# A nanobody interface with BrxC

The target is the monothiol bacilliredoxin BrxC of Bacillus subtilis. The binder, a nanobody, is modelled against a site formed mainly by a helix, the loop that follows it and a nearby strand.

Target sequence: MAKQLIQSEEEFKRIAEQEGVFVFLKHSTTCPISQAAFHEFDAFANQHEDVPAYYLQVQEARPLSNFIAETYGVKHESPQIFIIQNGEVKWHTSHSQITEAAIEQHLS

Starting nanobody: EVQLVESGGGLVQPGRSLTLSCAASGFTFSKYAMGWYRQAPGKQRELVAAIGLIGRNYADSVKGRFTISRDNAKNSIYLQMNSLRPEDTALYYCARESYEYDGVYVVWGQGTQVTVSS

Computed backbone of the complex, before any changes:
Amino acid sequence: MAKQLIQSEEEFKRIAEQEGVFVFLKHSTTCPISQAAFHEFDAFANQHEDVPAYYLQVQEARPLSNFIAETYGVKHESPQIFIIQNGEVKWHTSHSQITEAAIEQHLS
Amino acid sequence: EVQLVESGGGLVQPGRSLTLSCAASGFTFSKYAMGWYRQAPGKQRELVAAIGLIGRNYADSVKGRFTISRDNAKNSIYLQMNSLRPEDTALYYCARESYEYDGVYVVWGQGTQVTVSS
């Protein structure tokens, strides 16, 4: 179980305070583009178990999705992925640009 | 009656530094993400840097050169701009951002001009 579902702001606050790098995906379960992005994210997480990987399901966690936008000052999109390093957004992208290769490229 | 008042713009030579300030009033400052945007003549307004409740975000073109900060006690945000280049020439706007599921609602300042030239 390489990826972890997050459902609340409290959970995210604890994750956001950790040092180092983590990856976080906003996933829309009703959107085909988001299903493709989720597959890429899952592949990444399974191959990079040393990188903490988290996701939320937007329709089930809209307050959390908004909180993340306010936390980093990044406009909400769905699907949307972040690489966070030491409290700063190292990289973010959305929609079809979310691929395993792109995530790997921006980690280093 | 949200008010955002920018200051600190001016004419500087390439390679020099400026610090922009934005004083905010009319809302609970510590509960909002804030940002700096810029617009060069003939171009669309673009994000320069944002500071949220916990984290920060920078445009790729300014990473490593610009630093955003906030002082909740003074209801202010700042943009430290180092190693300025001619392409940084723009009108710089302070912004308050409200993130909702259905969109982002932005309040803009009037802007402060930064001109980088020899």

Residues are numbered sequentially along each chain, not by an antibody scheme. All structures and effects are computed rather than measured, with each outcome reflecting an assessment of the predicted interface. Each trial mutates the reference, meaning the best design so far, and is compared with it.

## CDR2 and CDR3 at the helix and strand

Initially, CDR2 forms backbone hydrogen bonds with target Glu70, Thr71 and Val89, while CDR3 lies along the helix and following loop.

Trial 1, L53N/Y99R, ranks far lower. In the reference, binder Leu53 bonds through its backbone to target Glu70 and Thr71, and binder Tyr99 covers target Ala69, Glu70 and Gly73 to Lys75. The mutant cannot be placed reliably, and neither mutation can be blamed separately.

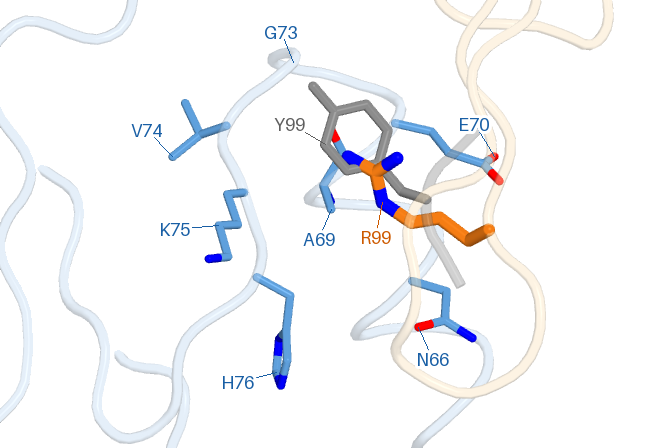
Y99R near target Glu70, Gly73 and Lys75, with the old side chain gray, the new one orange and target residues blue, as in all close-ups. Each close-up shows one of several predicted models, with close polar atoms joined by dashes; the text goes by what most predictions agree on, which may be fewer bonds.

In trial 2, R56T is predicted to be severely damaging. Binder Arg56 pairs its backbone with target Val89 in the strand, whereas the threonine variant has no dependable binding mode. A backbone contact does not explain this sensitivity to the side chain.

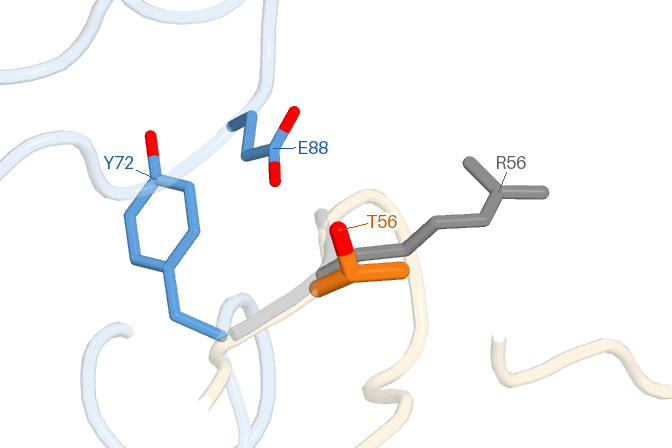
R56T beside target Tyr72 and Glu88.

With S98K in trial 3, the modelled interface improves, and the mutant becomes the reference. Ser98 in CDR3 has no persistent contact, but the longer lysine just reaches target Glu70, suggesting a favorable charge pairing. Binder Ile54 also shifts its packing from target Thr71 to Phe67.

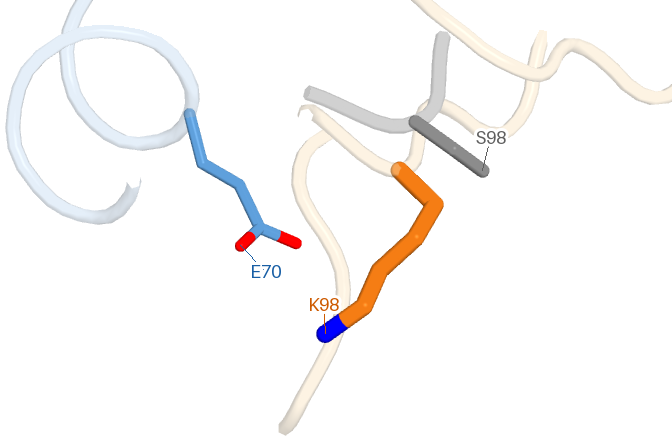
S98K with target Glu70.

Trial 4, V104A, leaves the ranking essentially unchanged and is not kept. Although binder Val104 touches target Lys75 in the starting design, neither valine nor alanine holds a contact in this background. Elsewhere, binder Arg56 gains packing and a salt bridge with target Glu88, while binder Tyr99 loses its packing against target Gly73.

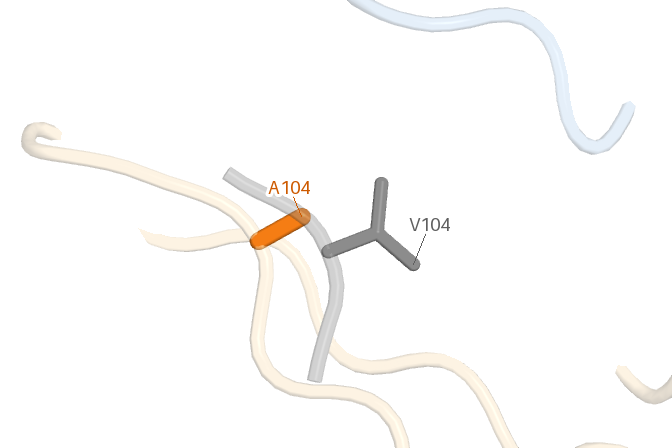
V104A, with no target residue close enough to draw.

Y99I, in trial 5, is expected to hurt slightly. The isoleucine retains target Ala69 and Glu70, adds Asn66 and makes a backbone hydrogen bond to Glu70, but no longer reaches Gly73. An aliphatic side chain thus appears to replace much of the ring's packing on the helix while missing the loop.

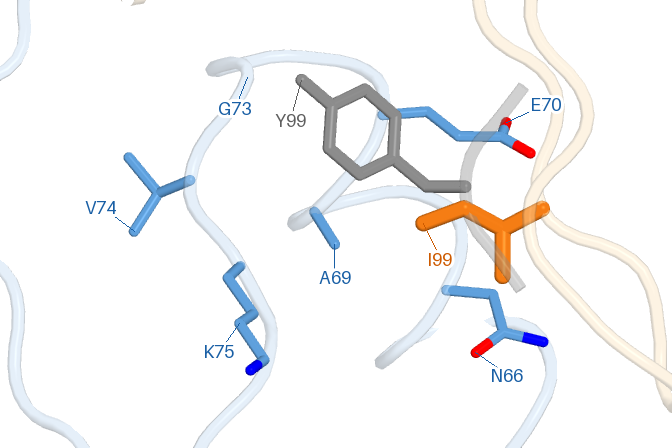
Y99I among target Asn66, Ala69, Glu70 and Gly73 to Lys75.

Trial 6 introduces N57Y, and the modelled interface deteriorates sharply. Asn57 in CDR2 nestles against target Tyr72, Val74 and Val89; with tyrosine, the nanobody's placement becomes uncertain. The ring may be too large for this junction of helix, loop and strand.

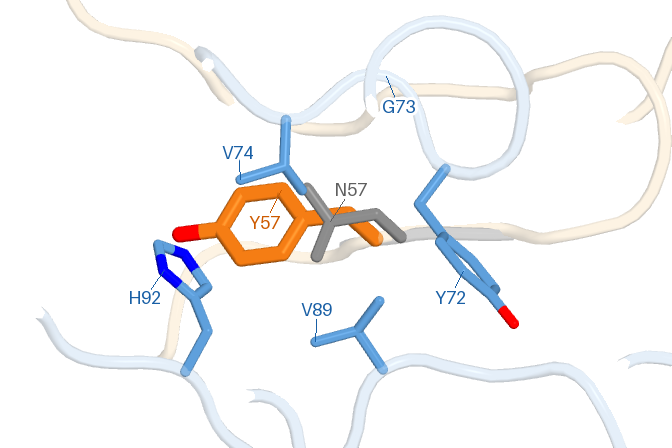
N57Y near target Tyr72, Val74, Val89 and His92.

## The helical face and its periphery

A33T/I54L/E100D ranks higher in trial 7, and all three mutations are carried forward. In CDR1, Ala33 rests against target Glu70, whereas Thr33 hydrogen-bonds to that residue's backbone. Binder Leu54 keeps the isoleucine's contacts with target Lys13, Ala16 and Phe67, and binder Asp100, like the glutamate, only grazes target Asn66. The added hydroxyl is a plausible contributor, but its effect is not isolated.

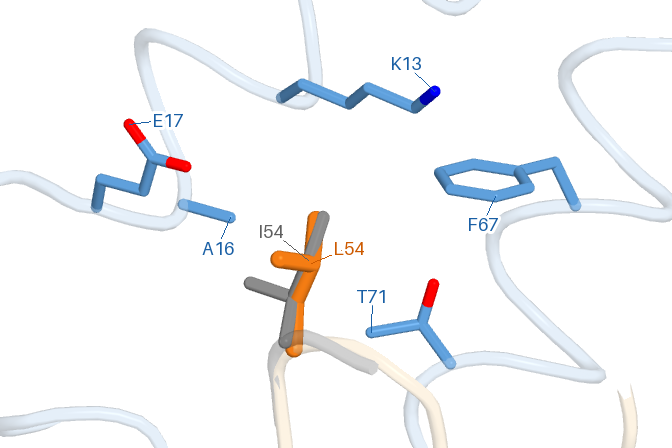
I54L among target Lys13, Ala16, Glu17, Phe67 and Thr71.

In trial 8, T28D is predicted to be tolerated without benefit, so the reference stands. Neither residue at this CDR1 position engages the target consistently, which may explain why the added charge matters little despite some contact shifts elsewhere.

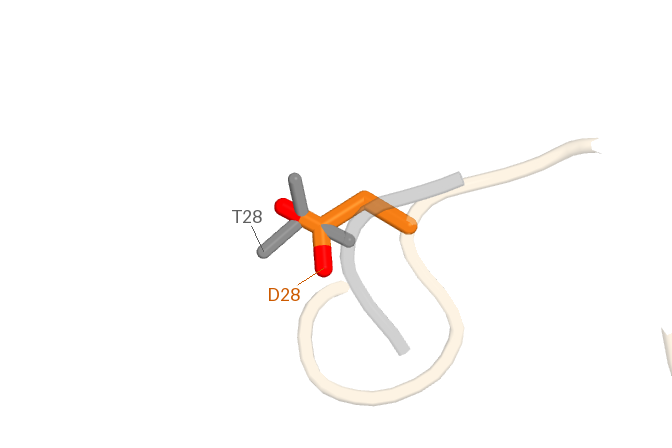
T28D, with no target residue within drawing distance.

## CDR3 along the helix and following loop

Trial 9, Y99V, ranks far lower. Binder Tyr99 spans target Ala69, Glu70, Gly73, Val74 and Lys75, with hydrogen bonds to Glu70 and the Gly73 backbone. Valine keeps only Ala69, and the salt bridge between binder Lys98 and target Glu70 also disappears. Since isoleucine likewise lacks a ring and hydroxyl yet costs little, insufficient reach is the likelier explanation, although the two trials use different references.

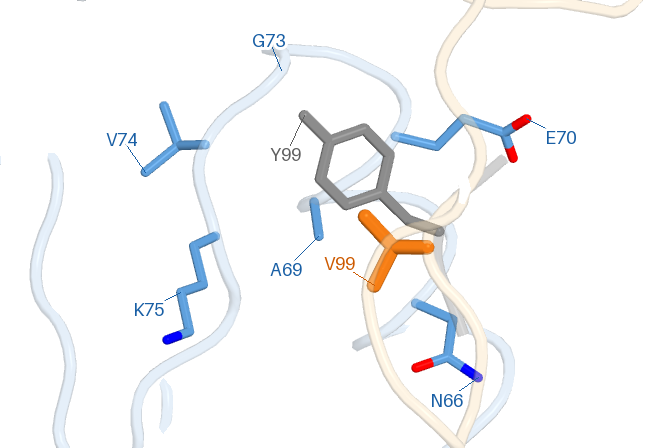
Y99V among target Asn66, Ala69, Glu70 and Gly73 to Lys75.

G103N/V104A, in trial 10, is predicted to be advantageous and gives the new reference. Neither binder position holds a contact beforehand; afterwards, Asn103 brushes target Lys75 and Ala104 sits against it. Binder Asp100 also gains a salt bridge with target Arg62. V104A alone is neutral in an earlier background, so the gain probably involves Asn103, perhaps through a change in loop shape on replacing glycine.

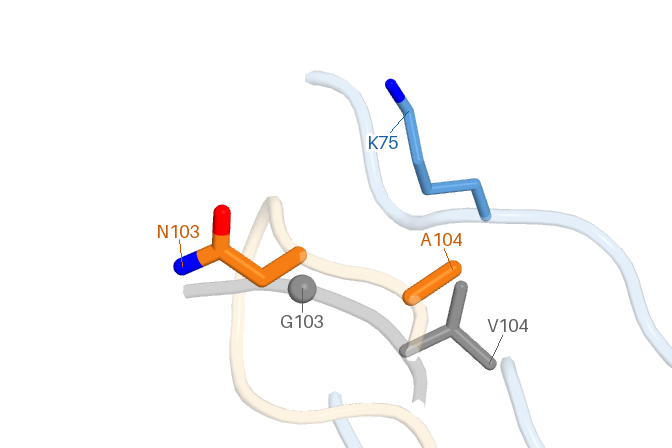
G103N/V104A with target Lys75.

The ranking holds about level with D102E in trial 11, and the mutation is set aside. Both acidic side chains merely skim target Lys75 and His76, so the extra length appears to add little. Binder Ala50 and Lys98 gain packing, while the salt bridge to target Arg62 and a contact with target Val58 are lost.

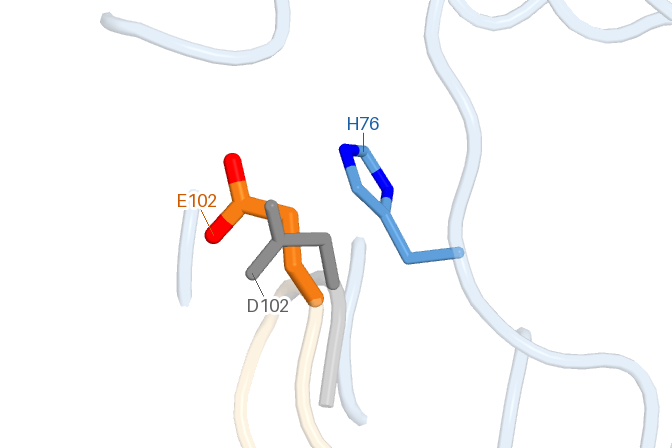
D102E beside target His76.

In trial 12, Y99S is expected to hurt greatly. The tyrosine's broad contact across the helix and loop gives way to a complex with no reliable geometry. Serine retains a hydroxyl but little packing surface, consistent with a need for bulk here.

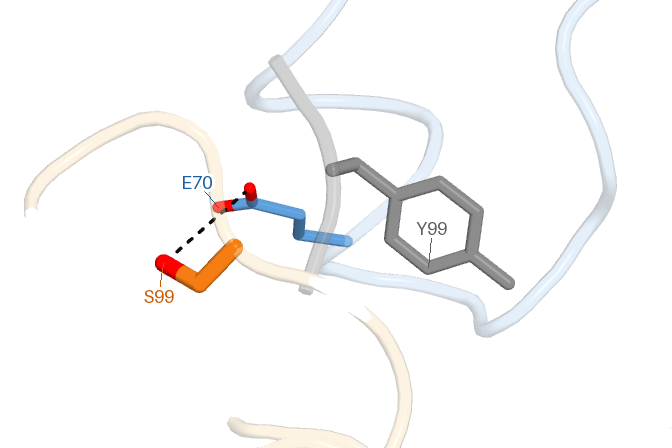
Y99S near target Glu70, with the old binder laid onto the new pose.

## The CDR2 turn and neighboring loops

Trial 13 combines G55H/N57L, and the modelled interface deteriorates severely. Binder Gly55 lightly touches target Thr71, Tyr72 and Gly87, and binder Asn57 lies against target Val89. The mutant's position is too uncertain to assign contacts. Crowding or loss of glycine's backbone freedom could be responsible, but the mutations cannot be separated.

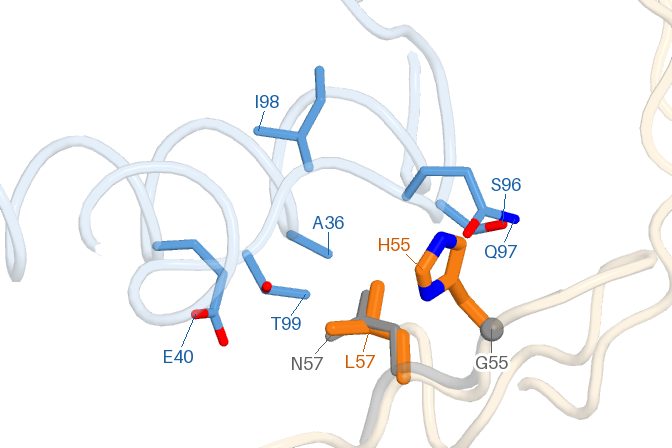
G55H/N57L near target Ala36, Glu40 and Ser96 to Thr99, with the old binder laid onto the new pose.

K31S/E97I ranks slightly higher in trial 14 and is adopted. Binder position 31 has no lasting contact in either form, while position 97 trades a glancing contact with target Gly73 for one with Glu70. Binder Ala50 gains packing against target Gly73, and the backbone of binder Tyr99 bonds to target Asn66, though the salt bridge to target Arg62 is lost. Removing a negative charge near target Glu70 might help, but these contacts do not settle the cause.

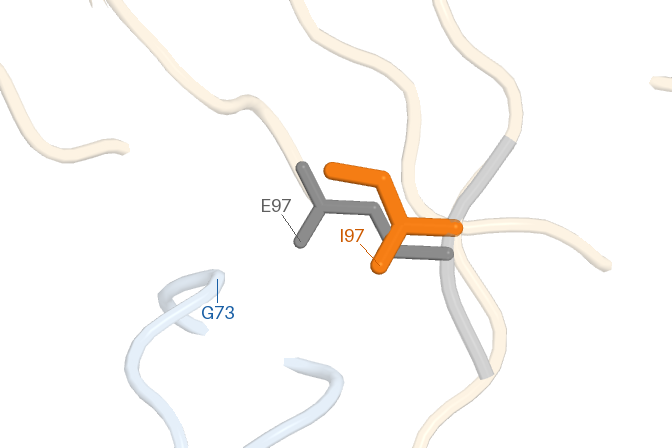
E97I beside target Gly73.

Trial 15, G55Q/N103W, is predicted to be highly damaging. Both mutations enlarge binder residues that make only light contact, Gly55 near target Thr71, Tyr72 and Gly87, and Asn103 near target Lys75. No trustworthy arrangement emerges. The result fits a preference for glycine at position 55, although the tryptophan may also contribute.

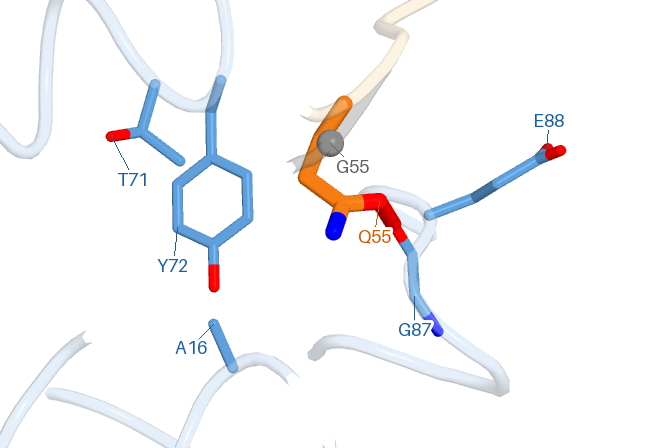
G55Q among target Ala16, Thr71, Tyr72, Gly87 and Glu88.

In trial 16, G52Y/G55L/R56N ranks lower. Binder Tyr52 leans on target Phe67 and Thr71 but loses the glycine's backbone hydrogen bond to Thr71. Binder Leu55 replaces light contacts with packing against target Ala16, Thr71 and Gly87, and binder Asn56 preserves the arginine's contacts with target Gly87, Glu88 and Val89. Elsewhere, binder Thr33 exchanges a hydrogen bond to target Glu70 for packing, and binder Leu54 leaves target Lys13. The added bulk seems not to compensate for the interactions lost.

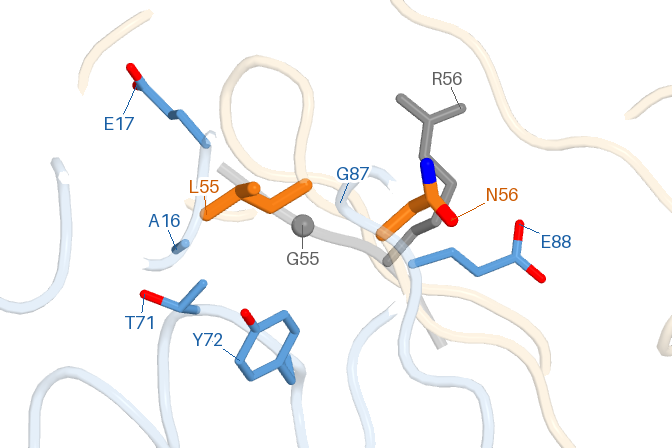
G55L/R56N near target Ala16, Thr71, Gly87 and Glu88.

## The interface as a whole

The best design comes from trial 14. It carries K31S/A33T/I54L/E97I/S98K/E100D/G103N/V104A, ranks far higher than the start and has a confidently predicted interface.

Final nanobody: EVQLVESGGGLVQPGRSLTLSCAASGFTFSSYTMGWYRQAPGKQRELVAAIGLLGRNYADSVKGRFTISRDNAKNSIYLQMNSLRPEDTALYYCARIKYDYDNAYVVWGQGTQVTVSS

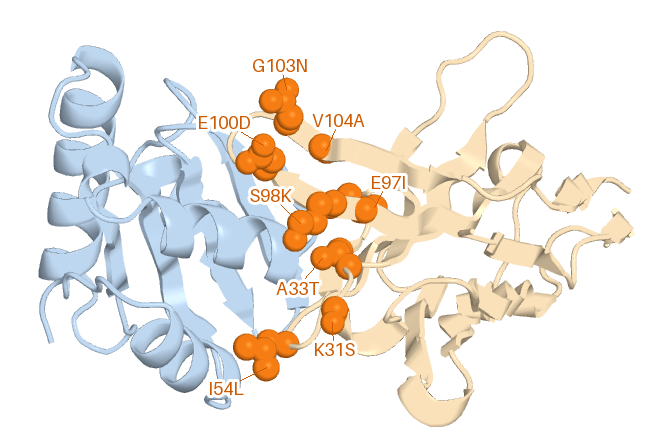
The final complex, with the target pale blue, the binder pale orange and side chains that differ from the start as orange spheres.

The predictions favor a binder that covers the target's helix end and loop, from Asn66 to Lys75, while pairing its backbone with target Thr71, Gly87 and Val89. Binder position 99 is best served by a large, uncharged side chain: tyrosine is preferred, isoleucine comes close, and valine and serine fare badly. In CDR2, the favored arrangement keeps glycine at 52 and 55, a hydrophobic residue at 54 against target Phe67, Arg56 along the strand and a compact Asn57. Binder Tyr101, at target Arg62 and Asn66, and framework Lys63, at target Lys90, also contribute contacts but are untested.

Around target Glu70, the models favor lysine at binder position 98 and, with less certain individual credit, threonine at 33. Binder positions 28 and 102 tolerate the acidic replacements tried. The predictions argue against shrinking position 99, placing threonine at 56 or tyrosine at 57, and combinations that put a larger residue in place of Gly55.